# Fitting a nanobody to a thioesterase-like domain

How does one binder cover greasy side chains while satisfying the charged groups right beside them? That is the problem posed by this site on a fluoroacetyl-CoA-specific thioesterase-like domain-containing protein from Bacteroidota. Its strands and helices mix both kinds of chemistry, and burying a charge without a partner is costly.

Target sequence: MEIGKKLIIEKLVKESDTAAYYGSGFLHVFATPAMIALMEQSAHLLAKFSLTDTQDTVGIEVNVKHTRATPLGAKVYAEAELVAIDGKKLTFKVKAFDDSGSIGEGTHIRYIINPSKYMDRLS

Starting nanobody: EVQLVESGGGLVQPGGSLRLSCAASGFTDSIVGNGWFRQAPGQEREFVALISSSGRYTDYSDSARGRFTISRDNAKNTVYLQMNSLKPEDTGVYFCAALARDPLNDYRLHIYWGQGTQVTVSS

This is the structural model for those sequences.
Amino acid sequence: MEIGKKLIIEKLVKESDTAAYYGSGFLHVFATPAMIALMEQSAHLLAKFSLTDTQDTVGIEVNVKHTRATPLGAKVYAEAELVAIDGKKLTFKVKAFDDSGSIGEGTHIRYIINPSKYMDRLS
Amino acid sequence: EVQLVESGGGLVQPGGSLRLSCAASGFTDSIVGNGWFRQAPGQEREFVALISSSGRYTDYSDSARGRFTISRDNAKNTVYLQMNSLKPEDTGVYFCAALARDPLNDYRLHIYWGQGTQVTVSS
Repeated sequence: MEIGKKLIIEKLVKESDTAAYYGSGFLHVFATPAMIALMEQSAHLLAKFSLTDTQDTVGIEVNVKHTRATPLGAKVYAEAELVAIDGKKLTFKVKAFDDSGSIGEGTHIRYIINPSKYMDRLS
Repeated sequence: EVQLVESGGGLVQPGGSLRLSCAASGFTDSIVGNGWFRQAPGQEREFVALISSSGRYTDYSDSARGRFTISRDNAKNTVYLQMNSLKPEDTGVYFCAALARDPLNDYRLHIYWGQGTQVTVSS
């Protein structure tokens, strides 16, 4: 697992991605929680590609700004970059953009876990 | 579901080239990214290359960068790995992977794997 590795994923903004659908607003635009979900997906997959089959990550912090609206039907992107490793704690720089430019950015922290041990502790 | 079939593996001399193919079928419109991974005997599966479904974004492992090129032909639902300047260390089973969104829930991503194709680099 190397610092500086990046992953970009994309999707089209569907009605189920809108603030109106989430109940976080009335507008039919890409919701902030949907942007965060896409950013987290990018970071999760970036980490997962460098981990063993017995390892995964869980999100423990999201600190982002959503700075511009994107309409329903537009394409959006999220980029995660691994910027720090501290034991099992992974820090990512996350960005989101559409075809017109940046729509959000911030940081995301994930923690490396063993899924079966992690789920056992929850029961 | 998405099914992936690799081909193009074989025996090649050091310094030689191979082109691997990965044909996708099933719910291919749900694919957001494709990758190549490899596994040498007794080793964990390791990342080789990744490409977004648009073809716009690529990433490579340090060992692959400069020697391997990932590409895609969306009309054929096929992803390629052009491997040049092959070394004995590149020997292993090469697996194609697809990252696909669940057709009922865009926030769920699935990783689908092919069965692998053998690449052997030796004199």

All structures and binding outcomes here come from a structure prediction model, not from measurement. Each candidate is built on the running best and compared with it. Residues are numbered sequentially along each chain, not by an antibody scheme.

## CDR3 and the polar patch

Q: What happens with S52L/R101G, in the binder's CDR2 and CDR3 loops?

A: Computed binding goes down. Binder Arg101 had lain against target Lys11 and hydrogen-bonded to Gln41 and the Glu10 backbone, while Ser52 only grazed Glu10. Glycine has no side chain to do that work, but the candidate cannot be placed reliably and neither mutation can be singled out.

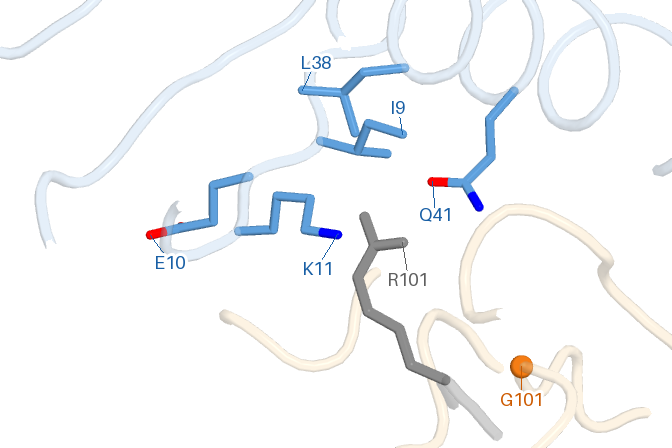
R101G near target Glu10, Lys11 and Gln41, with the old side chain in gray, the new residue in orange and the target in blue. Only one of the repeated predictions is pictured each time, with dashes for its possible hydrogen bonds; the text counts only contacts that most of the models share.

Q: How does D106T fare in CDR3?

A: It is predicted to be damaging. Binder Asp106 forms salt bridges with target Lys11 and Lys14. No dependable pose emerges for threonine, but losing the negative charge probably outweighs any relief from repulsion by nearby target Asp17.

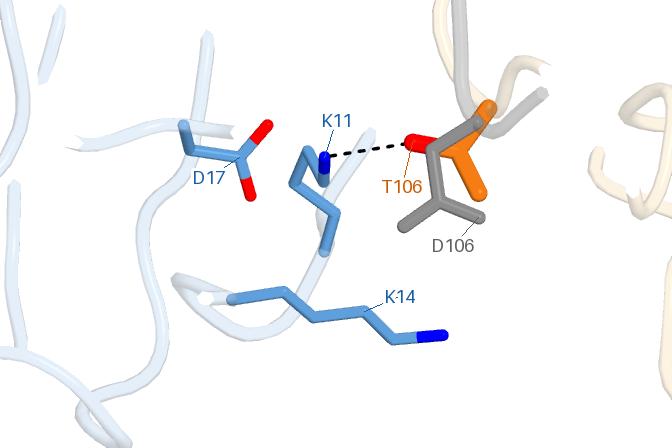
D106T beside target Lys11, Lys14 and Asp17.

Q: What about R101E/Y107M in the same loop?

A: The modelled interaction gets weaker. Binder Tyr107 had hydrogen-bonded to target Asp17 and Tyr22 and rested on Ala34 and Ala37. Methionine lacks its hydroxyl, and glutamate reverses the charge at 101. Either could matter, and the new geometry is uncertain.

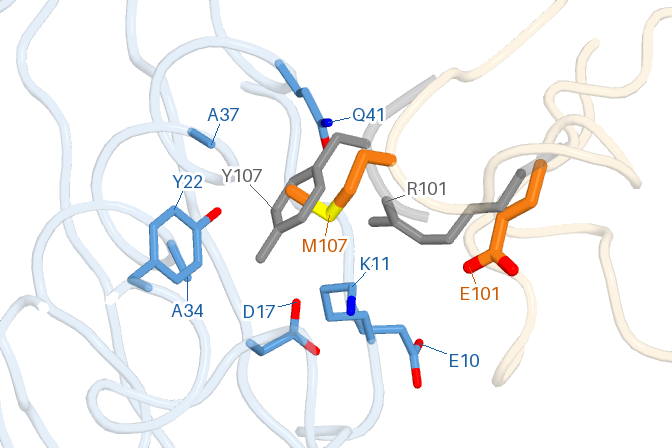
R101E/Y107M laid onto the earlier pose, with target Glu10, Lys11, Asp17, Tyr22 and Gln41.

## The strand face and the neighbouring helix

Q: What does Y57F do in CDR2?

A: It is predicted to boost binding and becomes the running best. The ring keeps its contacts with target Ile8 and Tyr77 and adds Phe97, suggesting that this nonpolar patch prefers it without a hydroxyl. Elsewhere, binder Ile111 reaches target Phe49, while Tyr107 loses its hydrogen bond to target Tyr22.

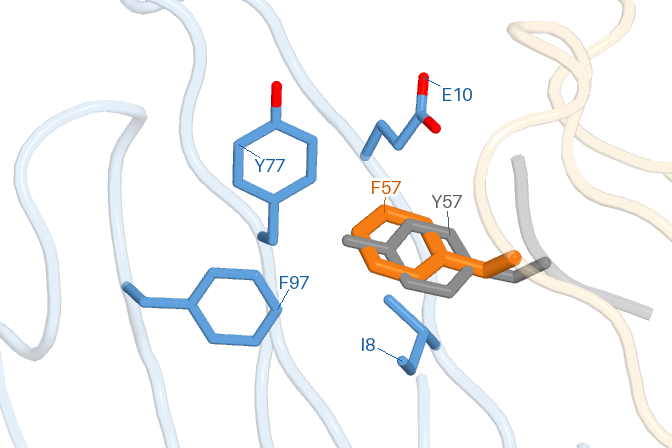
Y57F among target Ile8, Tyr77 and Phe97.

Q: How about V32I/L99V, in CDR1 and CDR3?

A: Computed binding goes up, and both mutations carry forward. Binder Val32 only brushed target Glu10, whereas isoleucine settles against Ile9. Binder Val99 meets target Leu45 and Phe49, where leucine in the previous design met only Phe49. Better hydrophobic fit at either site could be responsible.

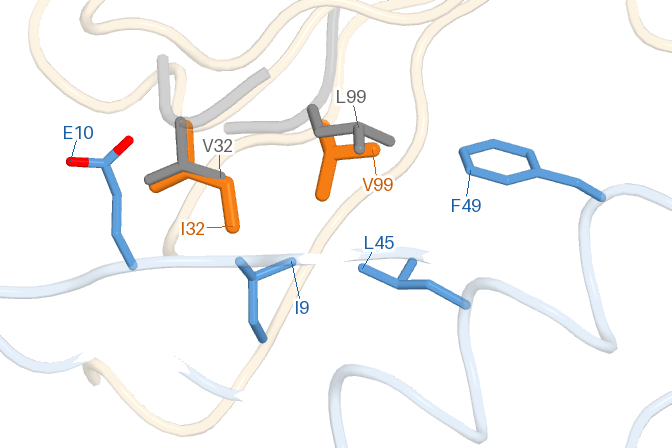
V32I/L99V with target Ile9, Glu10, Leu45 and Phe49.

Q: What follows from I111Y in CDR3?

A: It is predicted to diminish binding. Isoleucine spans target Leu45 and Phe49, but tyrosine keeps only Leu45. Binder Leu50 gains contact with target Leu7, apparently too little to compensate.

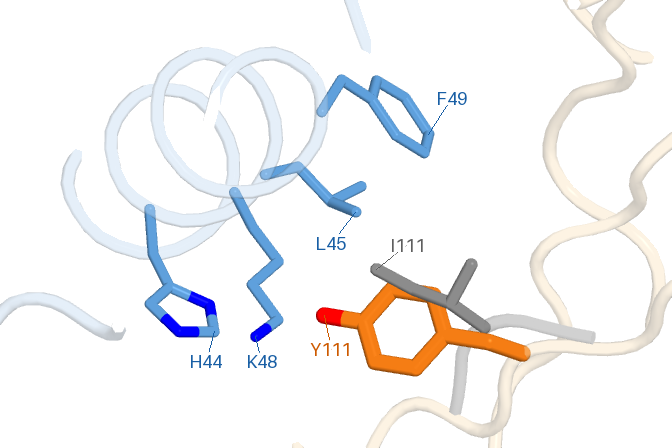
I111Y near target Leu45 and Phe49.

Q: And R56Y in CDR2?

A: This mutation is predicted to be deleterious. Binder Arg56 hydrogen-bonds to target Tyr77 and forms a salt bridge with Asp99. Uncharged tyrosine cannot replace that ion pair and finds no lasting contact.

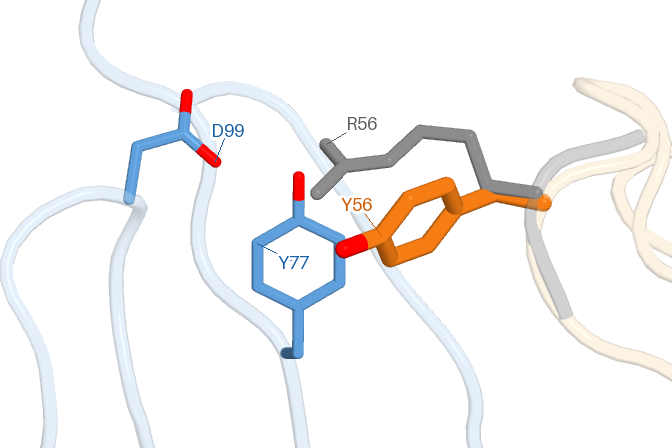
R56Y beside target Tyr77 and Asp99.

## Around target Gln41 and the adjacent strand

Q: What is the effect of Y107P/L109F in CDR3?

A: The modelled interaction gets much weaker. In the running best, Tyr107 hydrogen-bonds to target Asp17 and, once again, Tyr22. Its backbone bonds to target Gln41, which binder Leu109 also touches. Proline lacks both the phenol and a backbone NH and may distort the loop, though there is no reliable pose to confirm this.

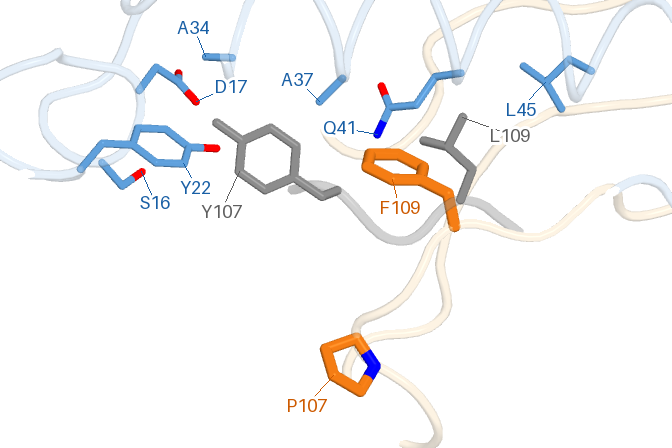
Y107P/L109F laid onto the earlier pose, with target Asp17, Tyr22, Gln41 and Leu45.

Q: How does R101Q do?

A: Computed binding goes down. Glutamine, shorter and neutral, keeps none of arginine's steady contacts with target Glu10, Lys11 and Gln41. Binder Ile32 also slips off target Ile9.

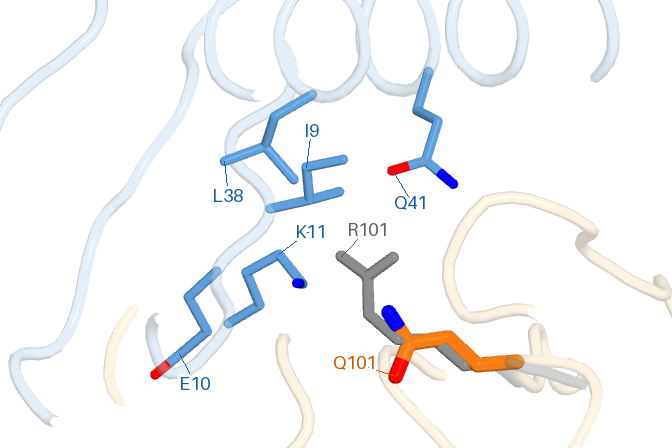
R101Q near target Ile9, Glu10, Lys11 and Gln41.

Q: What about F57H/R101K?

A: The pair is predicted to be severely damaging. Histidine is more polar than the ring that lay on target Ile8 and Tyr77, and lysine lacks arginine's branched array of hydrogen-bond donors. Both explanations are tentative, since the candidate has no trustworthy placement.

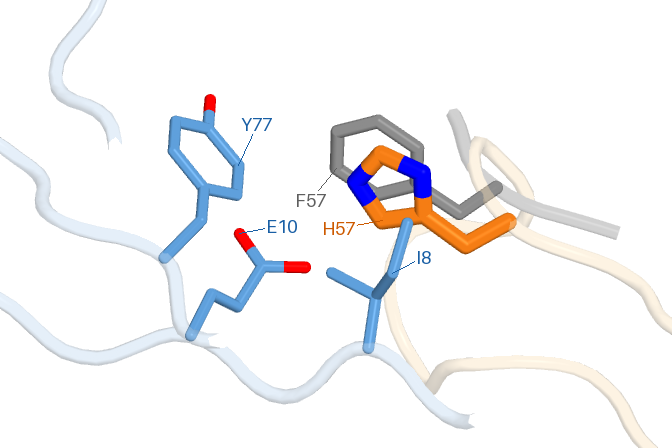
F57H with target Ile8, Glu10 and Tyr77.

Q: What does L109F do alone?

A: It is predicted to be neutral, and the running best keeps leucine. Phenylalanine extends the contact from target Gln41 to His44 and Leu45, and the backbone of binder Asp62 bonds to target Glu2, yet these additions bring no clear gain. This points to proline as the likely problem in Y107P/L109F.

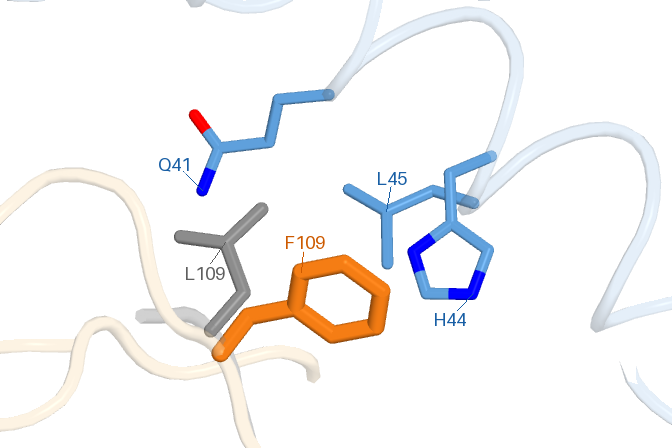
L109F beside target Gln41, His44 and Leu45.

Q: And R101K alone?

A: It is predicted to diminish binding. Lysine holds none of target Glu10, Lys11 or Gln41 steadily, and binder Asp106 loses its packing against Lys11. Positive charge seems insufficient without arginine's reach and guanidinium group.

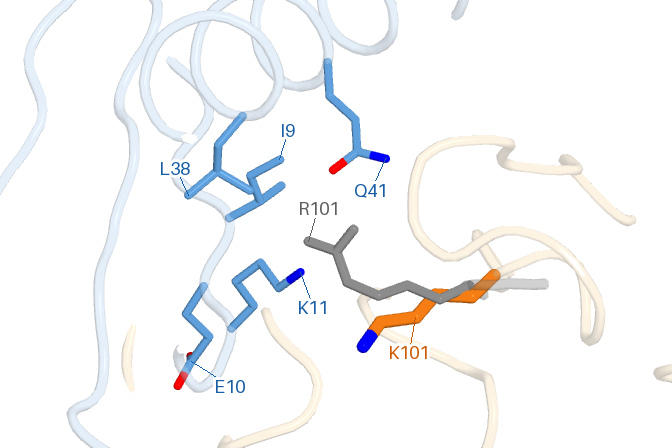
R101K near target Glu10, Lys11 and Gln41.

Q: How does R101Q/Y107N compare?

A: The modelled interaction gets weaker. Binder Asn107 retains the backbone bond to target Gln41 but trades hydrogen bonds with Asp17 and Tyr22 for one with Lys11. Binder Gln101 merely grazes that lysine, and Asp106 no longer nestles against it. A new salt bridge from framework Arg45 to target Asp53 apparently cannot make up the difference.

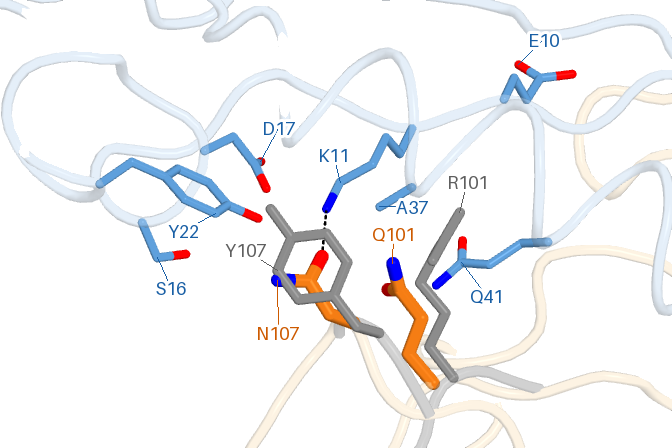
R101Q/Y107N among target Lys11, Asp17, Tyr22 and Gln41.

## The hydrophobic surface and its rim

Q: What comes of F57L/R108L, in CDR2 and CDR3?

A: Computed binding goes down. Binder Leu57 keeps target Ile8 but gives up Tyr77 for Leu7, which binder Leu50 now touches too. Position 108 only skims target Gln41 either way, so the lost aromatic contact is a plausible, though unisolated, cause.

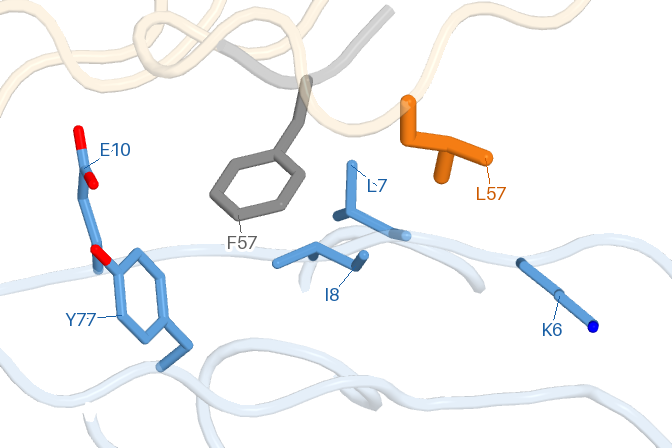
F57L with target Leu7, Ile8 and Tyr77.

Q: What about S54N/F57Y in CDR2?

A: The combination is predicted to be deleterious. Asparagine loses serine's hydrogen bond to target Glu10. Binder Tyr57 moves from target Ile8 and Tyr77 to Lys6 and Leu7, bonding to the Lys6 backbone. Binder Arg56 loses both partners, and Ile111 leaves target Leu45. New framework contacts, Glu44 with target Thr52 and Asp59 with target Lys5, suggest that the nanobody has shifted.

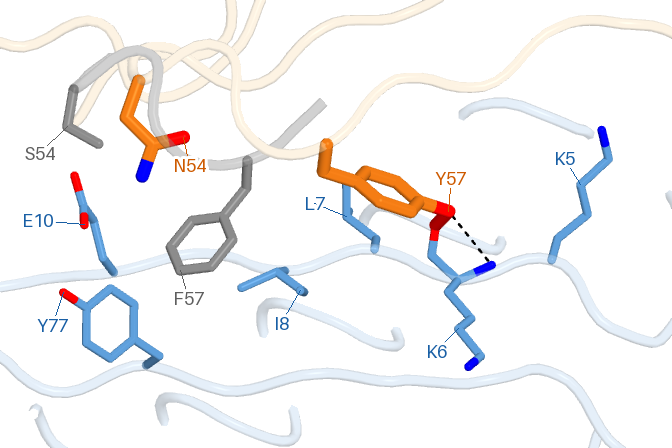
S54N/F57Y near target Lys6, Leu7, Ile8, Glu10 and Tyr77.

Q: How does I111E fare?

A: It is predicted to be damaging. Glutamate abandons target Leu45 and Phe49 and hardly reaches Lys48, although binder Asp59 gains a salt bridge to target Lys5. As with tyrosine here, a poorer fit to the nonpolar patch is the likely cost.

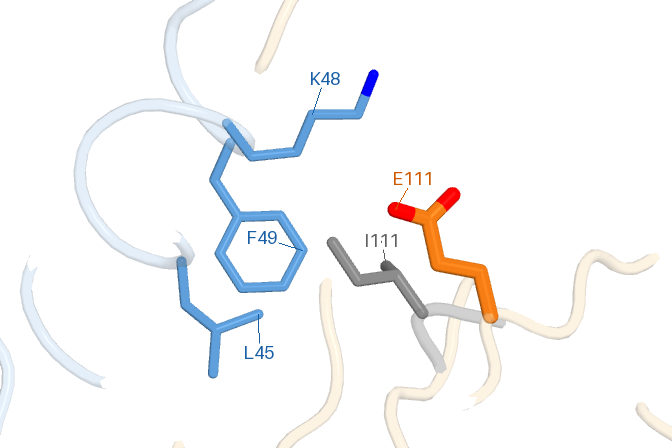
I111E beside target Leu45, Lys48 and Phe49.

Q: What does N34A/R56G do, in CDR1 and CDR2?

A: Computed binding goes down sharply. Position 34 has no stable target contact before or after, while glycine forfeits arginine's bonds to target Tyr77 and Asp99. Binder Phe57 slides from target Ile8 and Tyr77 to Lys6, and Ile32 leaves target Ile9. Framework Glu44 and Phe47 pick up target Thr52 and Phe49, respectively. Either mutation may contribute to this rearrangement.

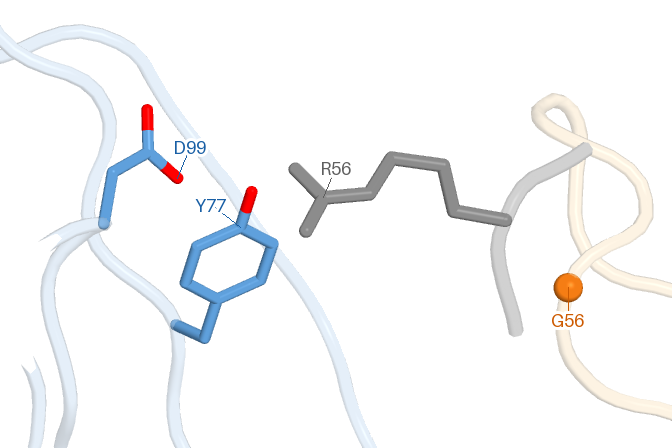
R56G with target Tyr77 and Asp99.

Q: What happens with G33L/R108T, in CDR1 and CDR3?

A: The modelled interaction gets stronger, making this the running best. Binder Leu33 rests on target Leu7, where glycine made no lasting contact. Threonine at 108, like arginine, only brushes target Gln41. Added hydrophobic burial could explain the gain, but neither mutation is tested alone.

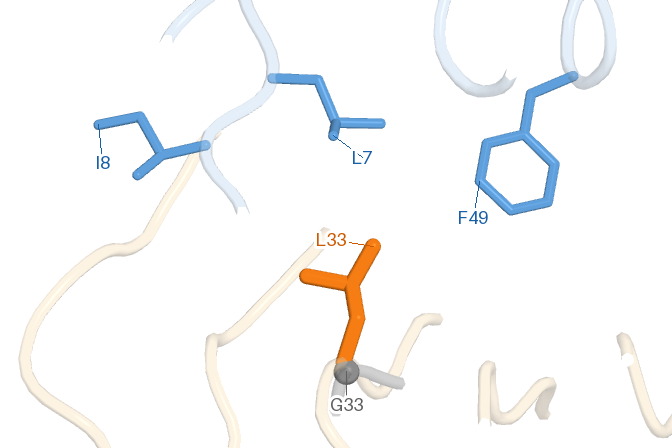
G33L near target Leu7, Ile8 and Phe49.

## The whole interface

The best design overall carries V32I/G33L/Y57F/L99V/R108T. Its predicted binding is far better than that of the starting nanobody, and its interface is modelled with confidence.

Its sequence: EVQLVESGGGLVQPGGSLRLSCAASGFTDSIILNGWFRQAPGQEREFVALISSSGRFTDYSDSARGRFTISRDNAKNTVYLQMNSLKPEDTGVYFCAAVARDPLNDYTLHIYWGQGTQVTVSS

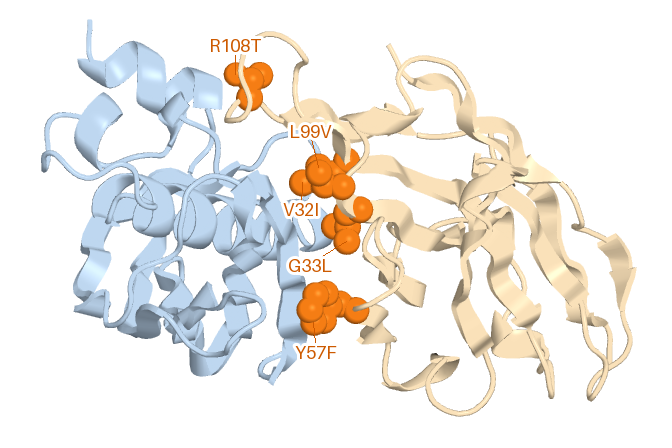
The whole complex, with the target pale blue, the binder pale orange and side chains that differ from the start as orange spheres.

On the polar side, the predictions favor closely matched partners. Binder Arg101 engages target Glu10, Lys11 and Gln41, Asp106 pairs with target Lys11 and Lys14, and Arg56 holds target Tyr77 and Asp99. Single mutations support all three. Binder Tyr107, bonded to target Asp17, and Ser52 and Ser54, bonded to target Glu10, also look worth keeping, though they change only in paired mutations.

On the nonpolar side, the predictions favor phenylalanine at binder position 57, against target Ile8, Tyr77 and Phe97, and isoleucine at 111, against target Phe49. Aliphatic side chains at 32, 33 and 99 have support from paired mutations, and position 109 accepts leucine or phenylalanine.

The predictions argue against replacing Arg101, even with lysine, removing the charge at 56 or 106, putting tyrosine or glutamate at 111 and, probably, placing proline at 107.